Engineer: A lone phenylalanine sits among valines and leucines at the binding site of our target, the acetolactate synthase small subunit from Actinomycetes.

The target sequence is MTRHSLSLLLRNEPGALARIVVLFSSRGVDVESLSLAPVERGDLSRLDVVVDLQAGRTVVQLIKQLGRVVDVKNVVDRTHDEALELGA

The starting minibinder is LNLSWKVLQRLLDEAAKKVKKEMEKKGLGKEFDRFKEELKTDDMDDYIAMDEEELEKIIEEAGEEERNKALFIYLRVKYFDEVLAEYLASQ

Predicted structure:
Amino acid sequence: MTRHSLSLLLRNEPGALARIVVLFSSRGVDVESLSLAPVERGDLSRLDVVVDLQAGRTVVQLIKQLGRVVDVKNVVDRTHDEALELGA
Amino acid sequence: LNLSWKVLQRLLDEAAKKVKKEMEKKGLGKEFDRFKEELKTDDMDDYIAMDEEELEKIIEEAGEEERNKALFIYLRVKYFDEVLAEYLASQ
Repeated sequence: MTRHSLSLLLRNEPGALARIVVLFSSRGVDVESLSLAPVERGDLSRLDVVVDLQAGRTVVQLIKQLGRVVDVKNVVDRTHDEALELGA
Repeated sequence: LNLSWKVLQRLLDEAAKKVKKEMEKKGLGKEFDRFKEELKTDDMDDYIAMDEEELEKIIEEAGEEERNKALFIYLRVKYFDEVLAEYLASQ
């Protein structure tokens, strides 16, 4: 089991959070924390999530799956990043 | 907006019950049970990636199996949004 911190940039559309939550639930991903906040421009939101992955599942695969979701603009693995800044 | 995973799981369960009832009314109870299991695999990923308009097009135009899978995902997203909105309004 491995812990990962991810940041997603989402369009502010109905269904965006729902699709992501359905995906996490379908993969047996344990979510330790989840935070959603609008970015300054208002048409996007940032989803910060900490997940635990079971053995045999990789964060690379999860990031690929999340990036396929229509409302997801960007997915960043922040587990080891301390210098990441929001582009605003 | 901070939402605990426990709350989100409860909302998911509430939405899933509504999906089950609607699919059973349409005679698709067995399909609901099967798609719930397929959701645990990669089989539904294409549908999860789609927006509402894309799913509606498949529901109208595709063959029975594809239509029913699209309907399953469409309803799960629709009802989750509904129960989430009700939860947030109650805070």

How do they fit together?

Analyst: Binder W5, L8, L12 and F80 cover a nonpolar patch around target V21 and F24. The binder's first strand pairs with target L36, and its aspartates meet target R27 and R68. All structures and binding outcomes here are computational estimates, and none has been measured.

Engineer: Each step edits the best design so far, beginning with that minibinder. Is binding impaired by V77A+F80Y?

Analyst: Yes, it's predicted to be impaired, so both edits are dropped. In the binder's fifth helix, V77 rests against target G15, A18 and R19, whereas alanine only grazes A18. Y80 keeps phenylalanine's contacts with target A18 and V21. Lost packing is a plausible cause, though the added hydroxyl could also contribute.

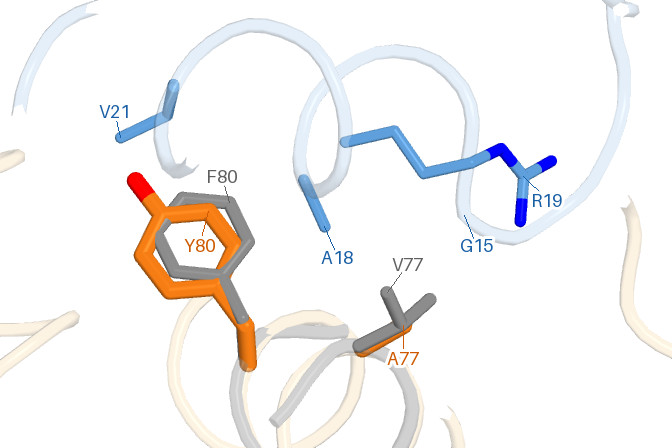
V77A+F80Y beside target G15, A18, R19 and V21, with old side chains gray, new ones orange and target residues blue. Throughout, dashed lines are the polar contacts of just the one model drawn; a bond that most other predictions lack is treated as absent in the text.

Engineer: What happens to binding if we go with W5F?

Analyst: It's roughly unchanged in the prediction, and W5 stays. This first-helix tryptophan covers target V21, F24 and V31, while phenylalanine just brushes D30, V31 and E32. The contacts don't explain why that loss costs so little.

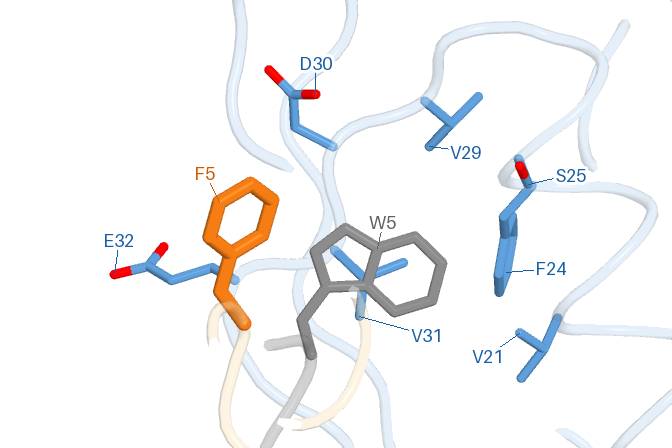
W5F with target V21, F24, D30, V31 and E32.

Engineer: Explain how K40H changes binding.

Analyst: It leaves predicted binding as is, so K40 remains. Lysine and histidine both only skim target S26 from the second helix, suggesting little is at stake there.

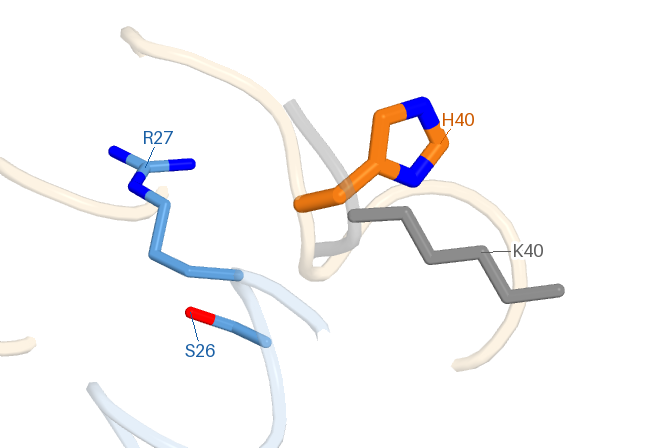
K40H near target S26 and R27.

Engineer: What does K40R do to binding?

Analyst: Nothing notable; modelled binding holds steady. Arginine keeps both the positive charge and the marginal contact with target S26. It isn't adopted.

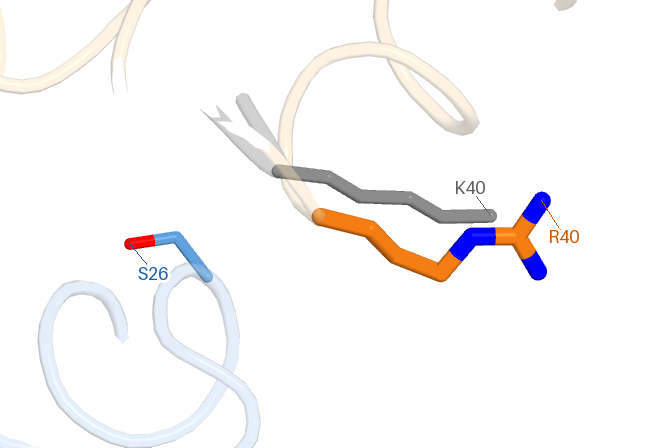
K40R next to target S26.

Engineer: Would D46Q make the binder hold the target any differently?

Analyst: No, essentially no difference is predicted, and D46 stays. The third-helix aspartate forms a salt bridge with target R68, while neutral glutamine finds no lasting contact. That bridge seems dispensable, perhaps because water competes well for the charges.

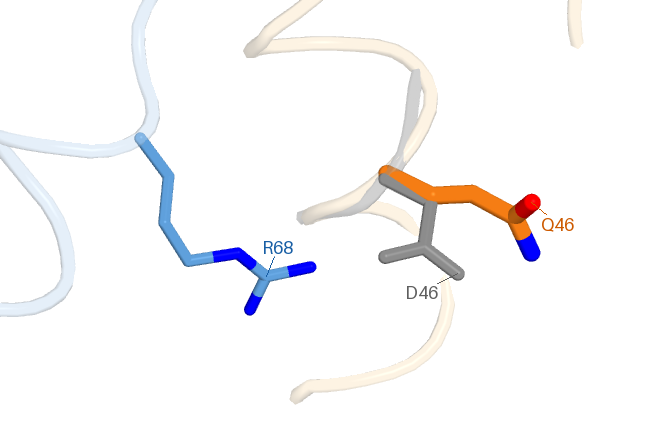
D46Q with target R68.

Engineer: Is binding impaired by L1M?

Analyst: Not at all; it's predicted to be enhanced, and M1 is carried forward. Both residues lie against target L36 and hydrogen-bond to it backbone to backbone. With methionine, binder L3 also packs against target L34, so the flexible, unbranched side chain may let the strands settle together better.

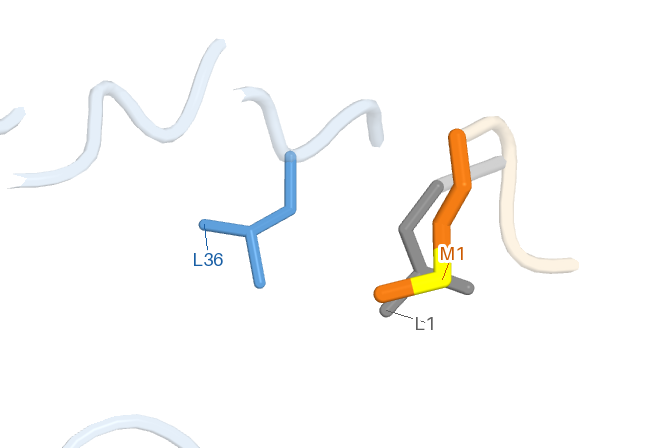
L1M beside target L36.

Engineer: What happens if we go with M1E+A49I?

Analyst: Predicted binding gets weaker, and neither edit is kept. Glutamate loses the packing and backbone bond to target L36, and binder N2 loses its hydrogen bond to target S35. In the third helix, I49 touches target R68 and V69 but lacks alanine's backbone bond to V70. Either disruption could be responsible.

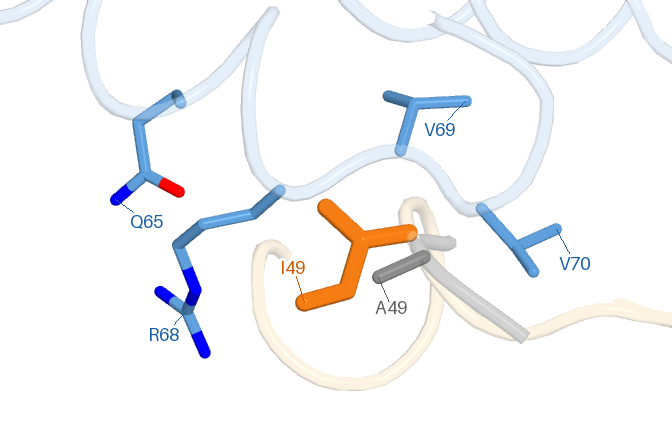
A49I among target Q65, R68, V69 and V70.

Engineer: Briefly, how does N2M+V77D change binding?

Analyst: It erodes computed binding, so the pair is set aside. M2 trades a hydrogen bond with target S35 for packing. D77 gains a salt bridge to target R19 but gives up valine's contacts with G15 and A18. A charge may be costly in that snug spot, although this step doesn't separate the edits.

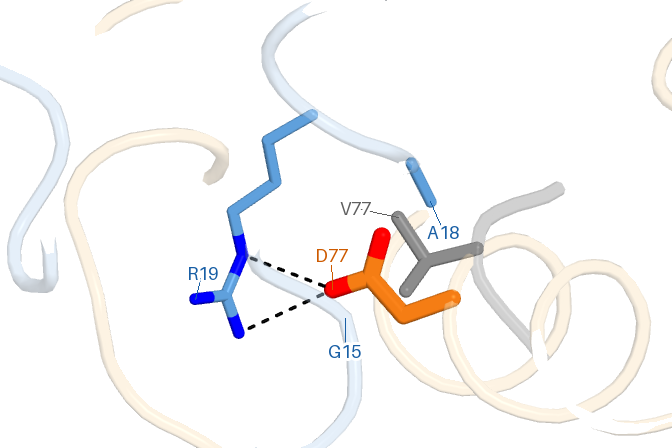
V77D with target G15, A18 and R19.

Engineer: What does R76L+L84F do to binding?

Analyst: It strengthens predicted binding, and both fifth-helix edits join the best design so far. R76 has no stable target partner, whereas leucine meets target V22. F84 rests against target L17, which the smaller leucine hardly reaches. Binder L12 also shifts from target V21 to V22. Burying more nonpolar surface probably helps, but neither edit can take sole credit.

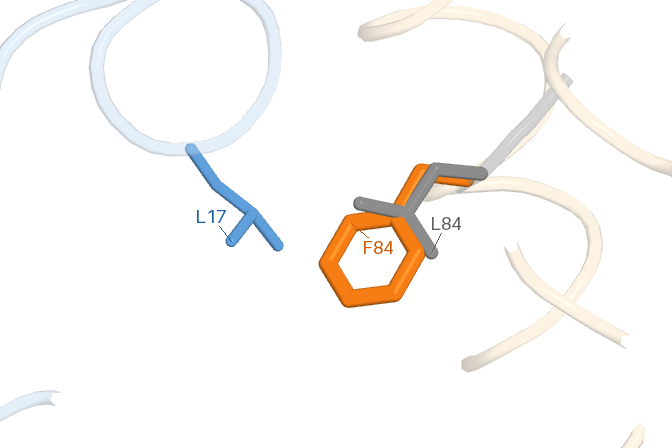
L84F beside target L17.

Engineer: Would I48A+D51P bind any differently from the best design so far?

Analyst: Yes, more weakly by prediction, so it's dropped. In the third helix, A48 retains isoleucine's contact with target V22 and adds L23, while loop residue 51 still meets target V70. Elsewhere some contacts form, but binder L3 and L12 lose target L34 and V22, respectively. The contacts give no clear cause; alanine's small size or proline's rigidity might matter.

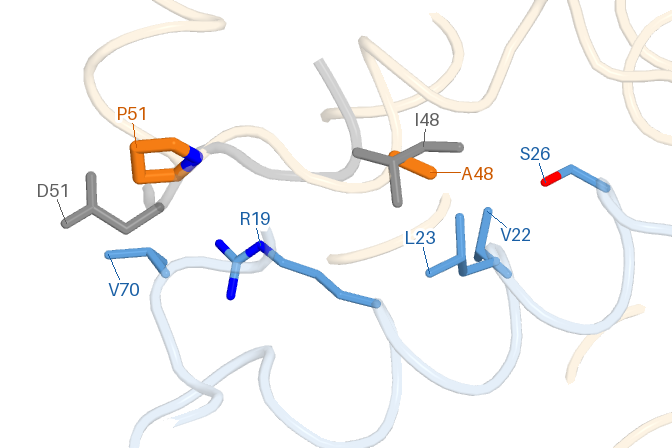
I48A+D51P with target V22, L23 and V70.

Engineer: Is binding impaired by L39Y?

Analyst: No, it's expected to be preserved, and L39 stays. In this design the second-helix leucine only grazes target V22 and S26. Tyrosine sits more fully against S26, but binder L12 loses target V22, so the changes may cancel.

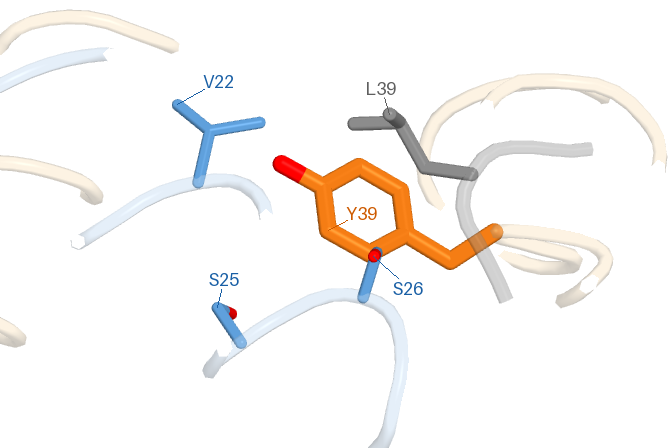
L39Y near target V22, S25 and S26.

Engineer: What happens to binding with I48E+D51E?

Analyst: It gets weaker in the prediction, and both edits are discarded. E48 abandons target V22 for a salt bridge with R27, while binder D42 loses its own bridge to that arginine. E51 keeps the contact with target V70. The pair may be sacrificing nonpolar packing merely to exchange one salt bridge for another.

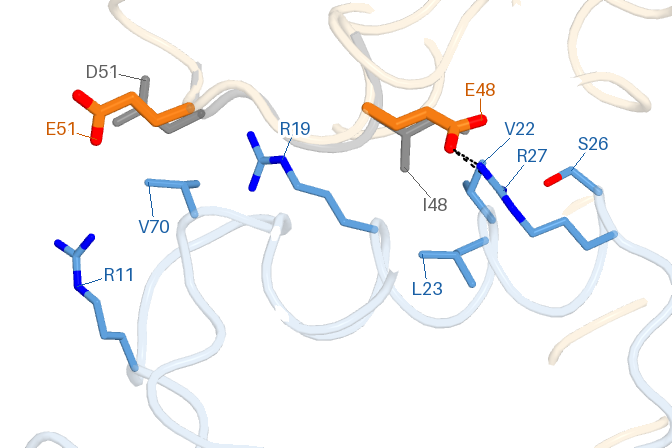
I48E+D51E with target V22, R27 and V70.

Engineer: How does N2I change binding?

Analyst: It leaves computed binding as is, and N2 remains. Isoleucine can't make asparagine's side-chain hydrogen bond and only brushes target L34 and S35. The bond to S35 therefore looks optional for this strand.

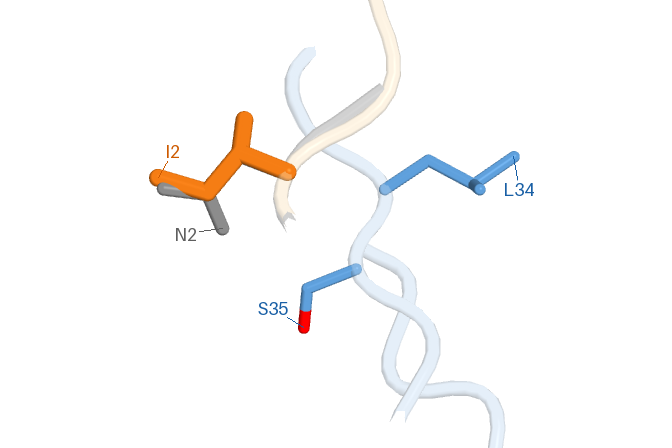
N2I alongside target L34 and S35.

Engineer: What does D51G+E52F do to binding?

Analyst: It strengthens modelled binding, and both edits are carried forward. At the start of the fourth helix, E52 scarcely reaches target R19, whereas F52 lies against P14 and G15. Proline and glycine offer an aromatic ring an accessible surface. G51 gives up most contact with target V70, and binder L39 gains packing and a backbone hydrogen bond with target S26. Glycine may free the loop to place the ring, though their contributions aren't separated.

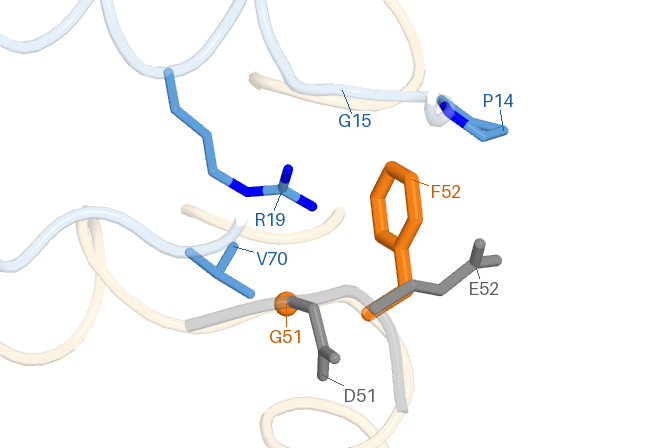
D51G+E52F with target P14, G15, R19 and V70.

Engineer: Would A49E make the binder hold on any differently?

Analyst: No, predicted binding is essentially the same, so A49 stays. Glutamate keeps the backbone bond to target V70 and adds a salt bridge with R68 and packing against V69. Binder T41 and D42 lose their links to target R27, possibly offsetting those gains.

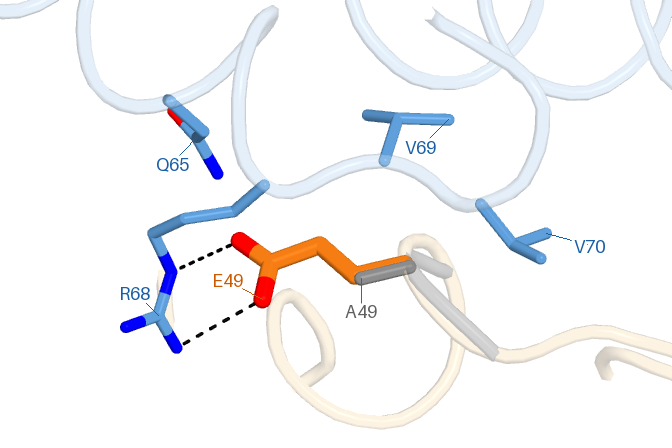
A49E among target Q65, R68, V69 and V70.

Engineer: Is binding impaired by K36V+D42E?

Analyst: No, it's preserved in the prediction, and the pair isn't adopted. Second-helix position 36 makes no consistent target contact with either side chain. The longer E42 loses aspartate's bridge to target R27 and just skims Q61, suggesting this bridge is also expendable.

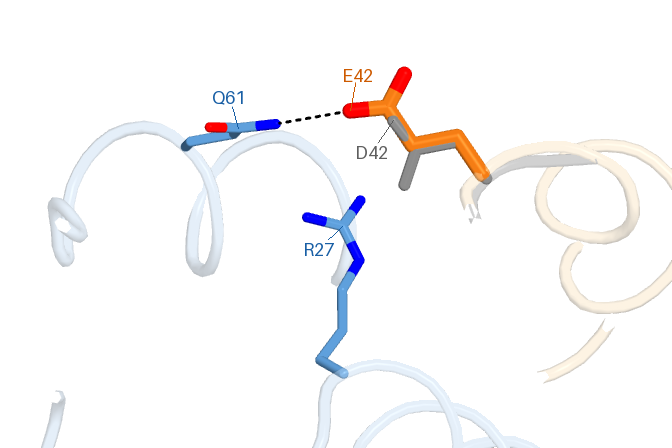
D42E near target R27 and Q61.

Engineer: What happens if we go with W5Y+M50N?

Analyst: Nothing really; expected binding is roughly unchanged, and neither edit is kept. Tyrosine still covers target F24 and V31, though it loses V21. Loop residue 50 bonds to target R19 through its backbone, which asparagine supplies just as methionine does.

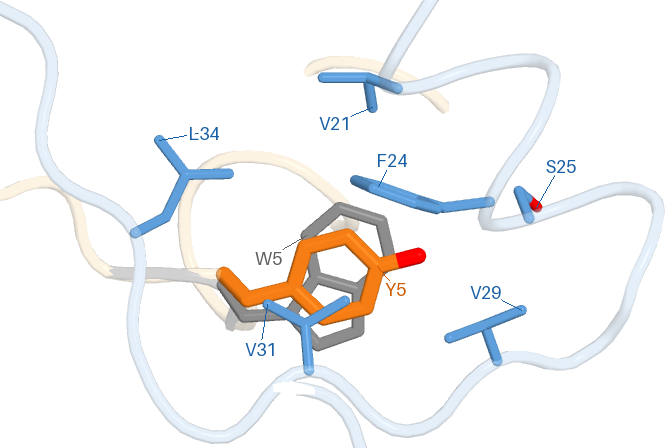
W5Y with target V21, F24 and V31.

Engineer: Briefly, how does I48V+G51S change binding?

Analyst: It leaves predicted binding as is, so the best design so far stands. Valine, branched and nonpolar like isoleucine, keeps the contact with target V22, and serine reaches V70 better than glycine does. These modest changes in size seem easy to accommodate.

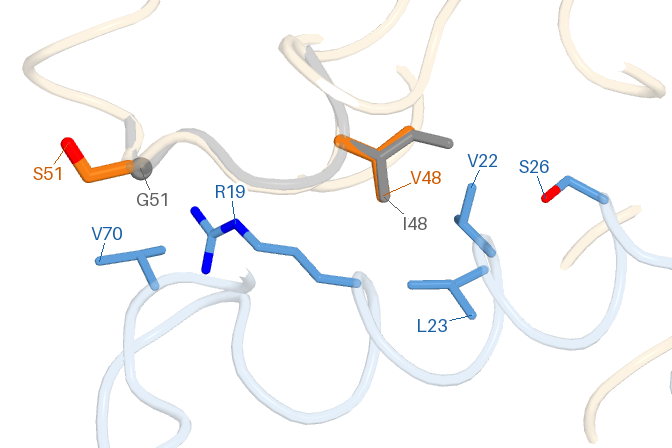
I48V+G51S with target V22 and V70.

Engineer: Which design comes out best overall?

Analyst: The one carrying L1M+D51G+E52F+R76L+L84F. It's predicted to bind far better than the starting design, with a confidently modelled interface.

Its sequence is MNLSWKVLQRLLDEAAKKVKKEMEKKGLGKEFDRFKEELKTDDMDDYIAMGFEELEKIIEEAGEEERNKALFIYLLVKYFDEVFAEYLASQ

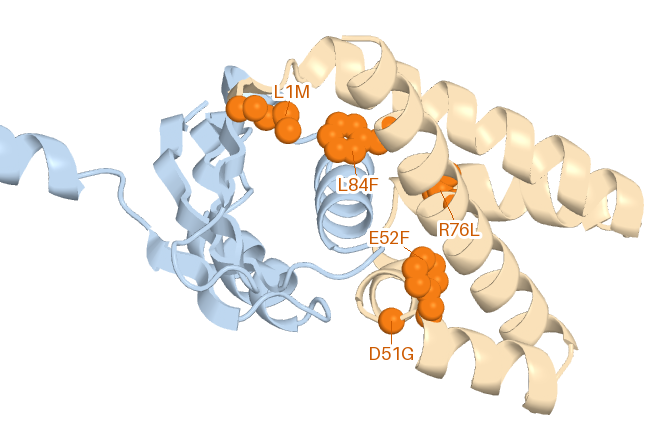
The whole final complex, with the target pale blue, the binder pale orange and side chains that differ from the start as orange spheres.

Engineer: What does this target want from a binder?

Analyst: The predictions favor broad nonpolar coverage, supported by backbone hydrogen bonds. Binder M1 and L3 pair with target L36 and L34, and binder residue 49 bonds to target V70. Aliphatic side chains at binder 12, 48 and 76 surround target V22, with either isoleucine or valine serving at 48. Binder V77 and F80 cover the area around target A18.

The favored design also places rings at binder 52, over target P14 and G15, and at binder 84, against target L17, though each arrives with a partner edit. Binder position 5 tolerates all three aromatics tried, and a small residue appears to suit 51.

Individual salt bridges to target R27 and R68 seem to matter less. The predictions argue against putting acidic residues at binder 1, 48 or 77, shrinking 48 or 77 to alanine, or losing the backbone bonds at 1 and 49. Each of those cautions is an inference from paired edits.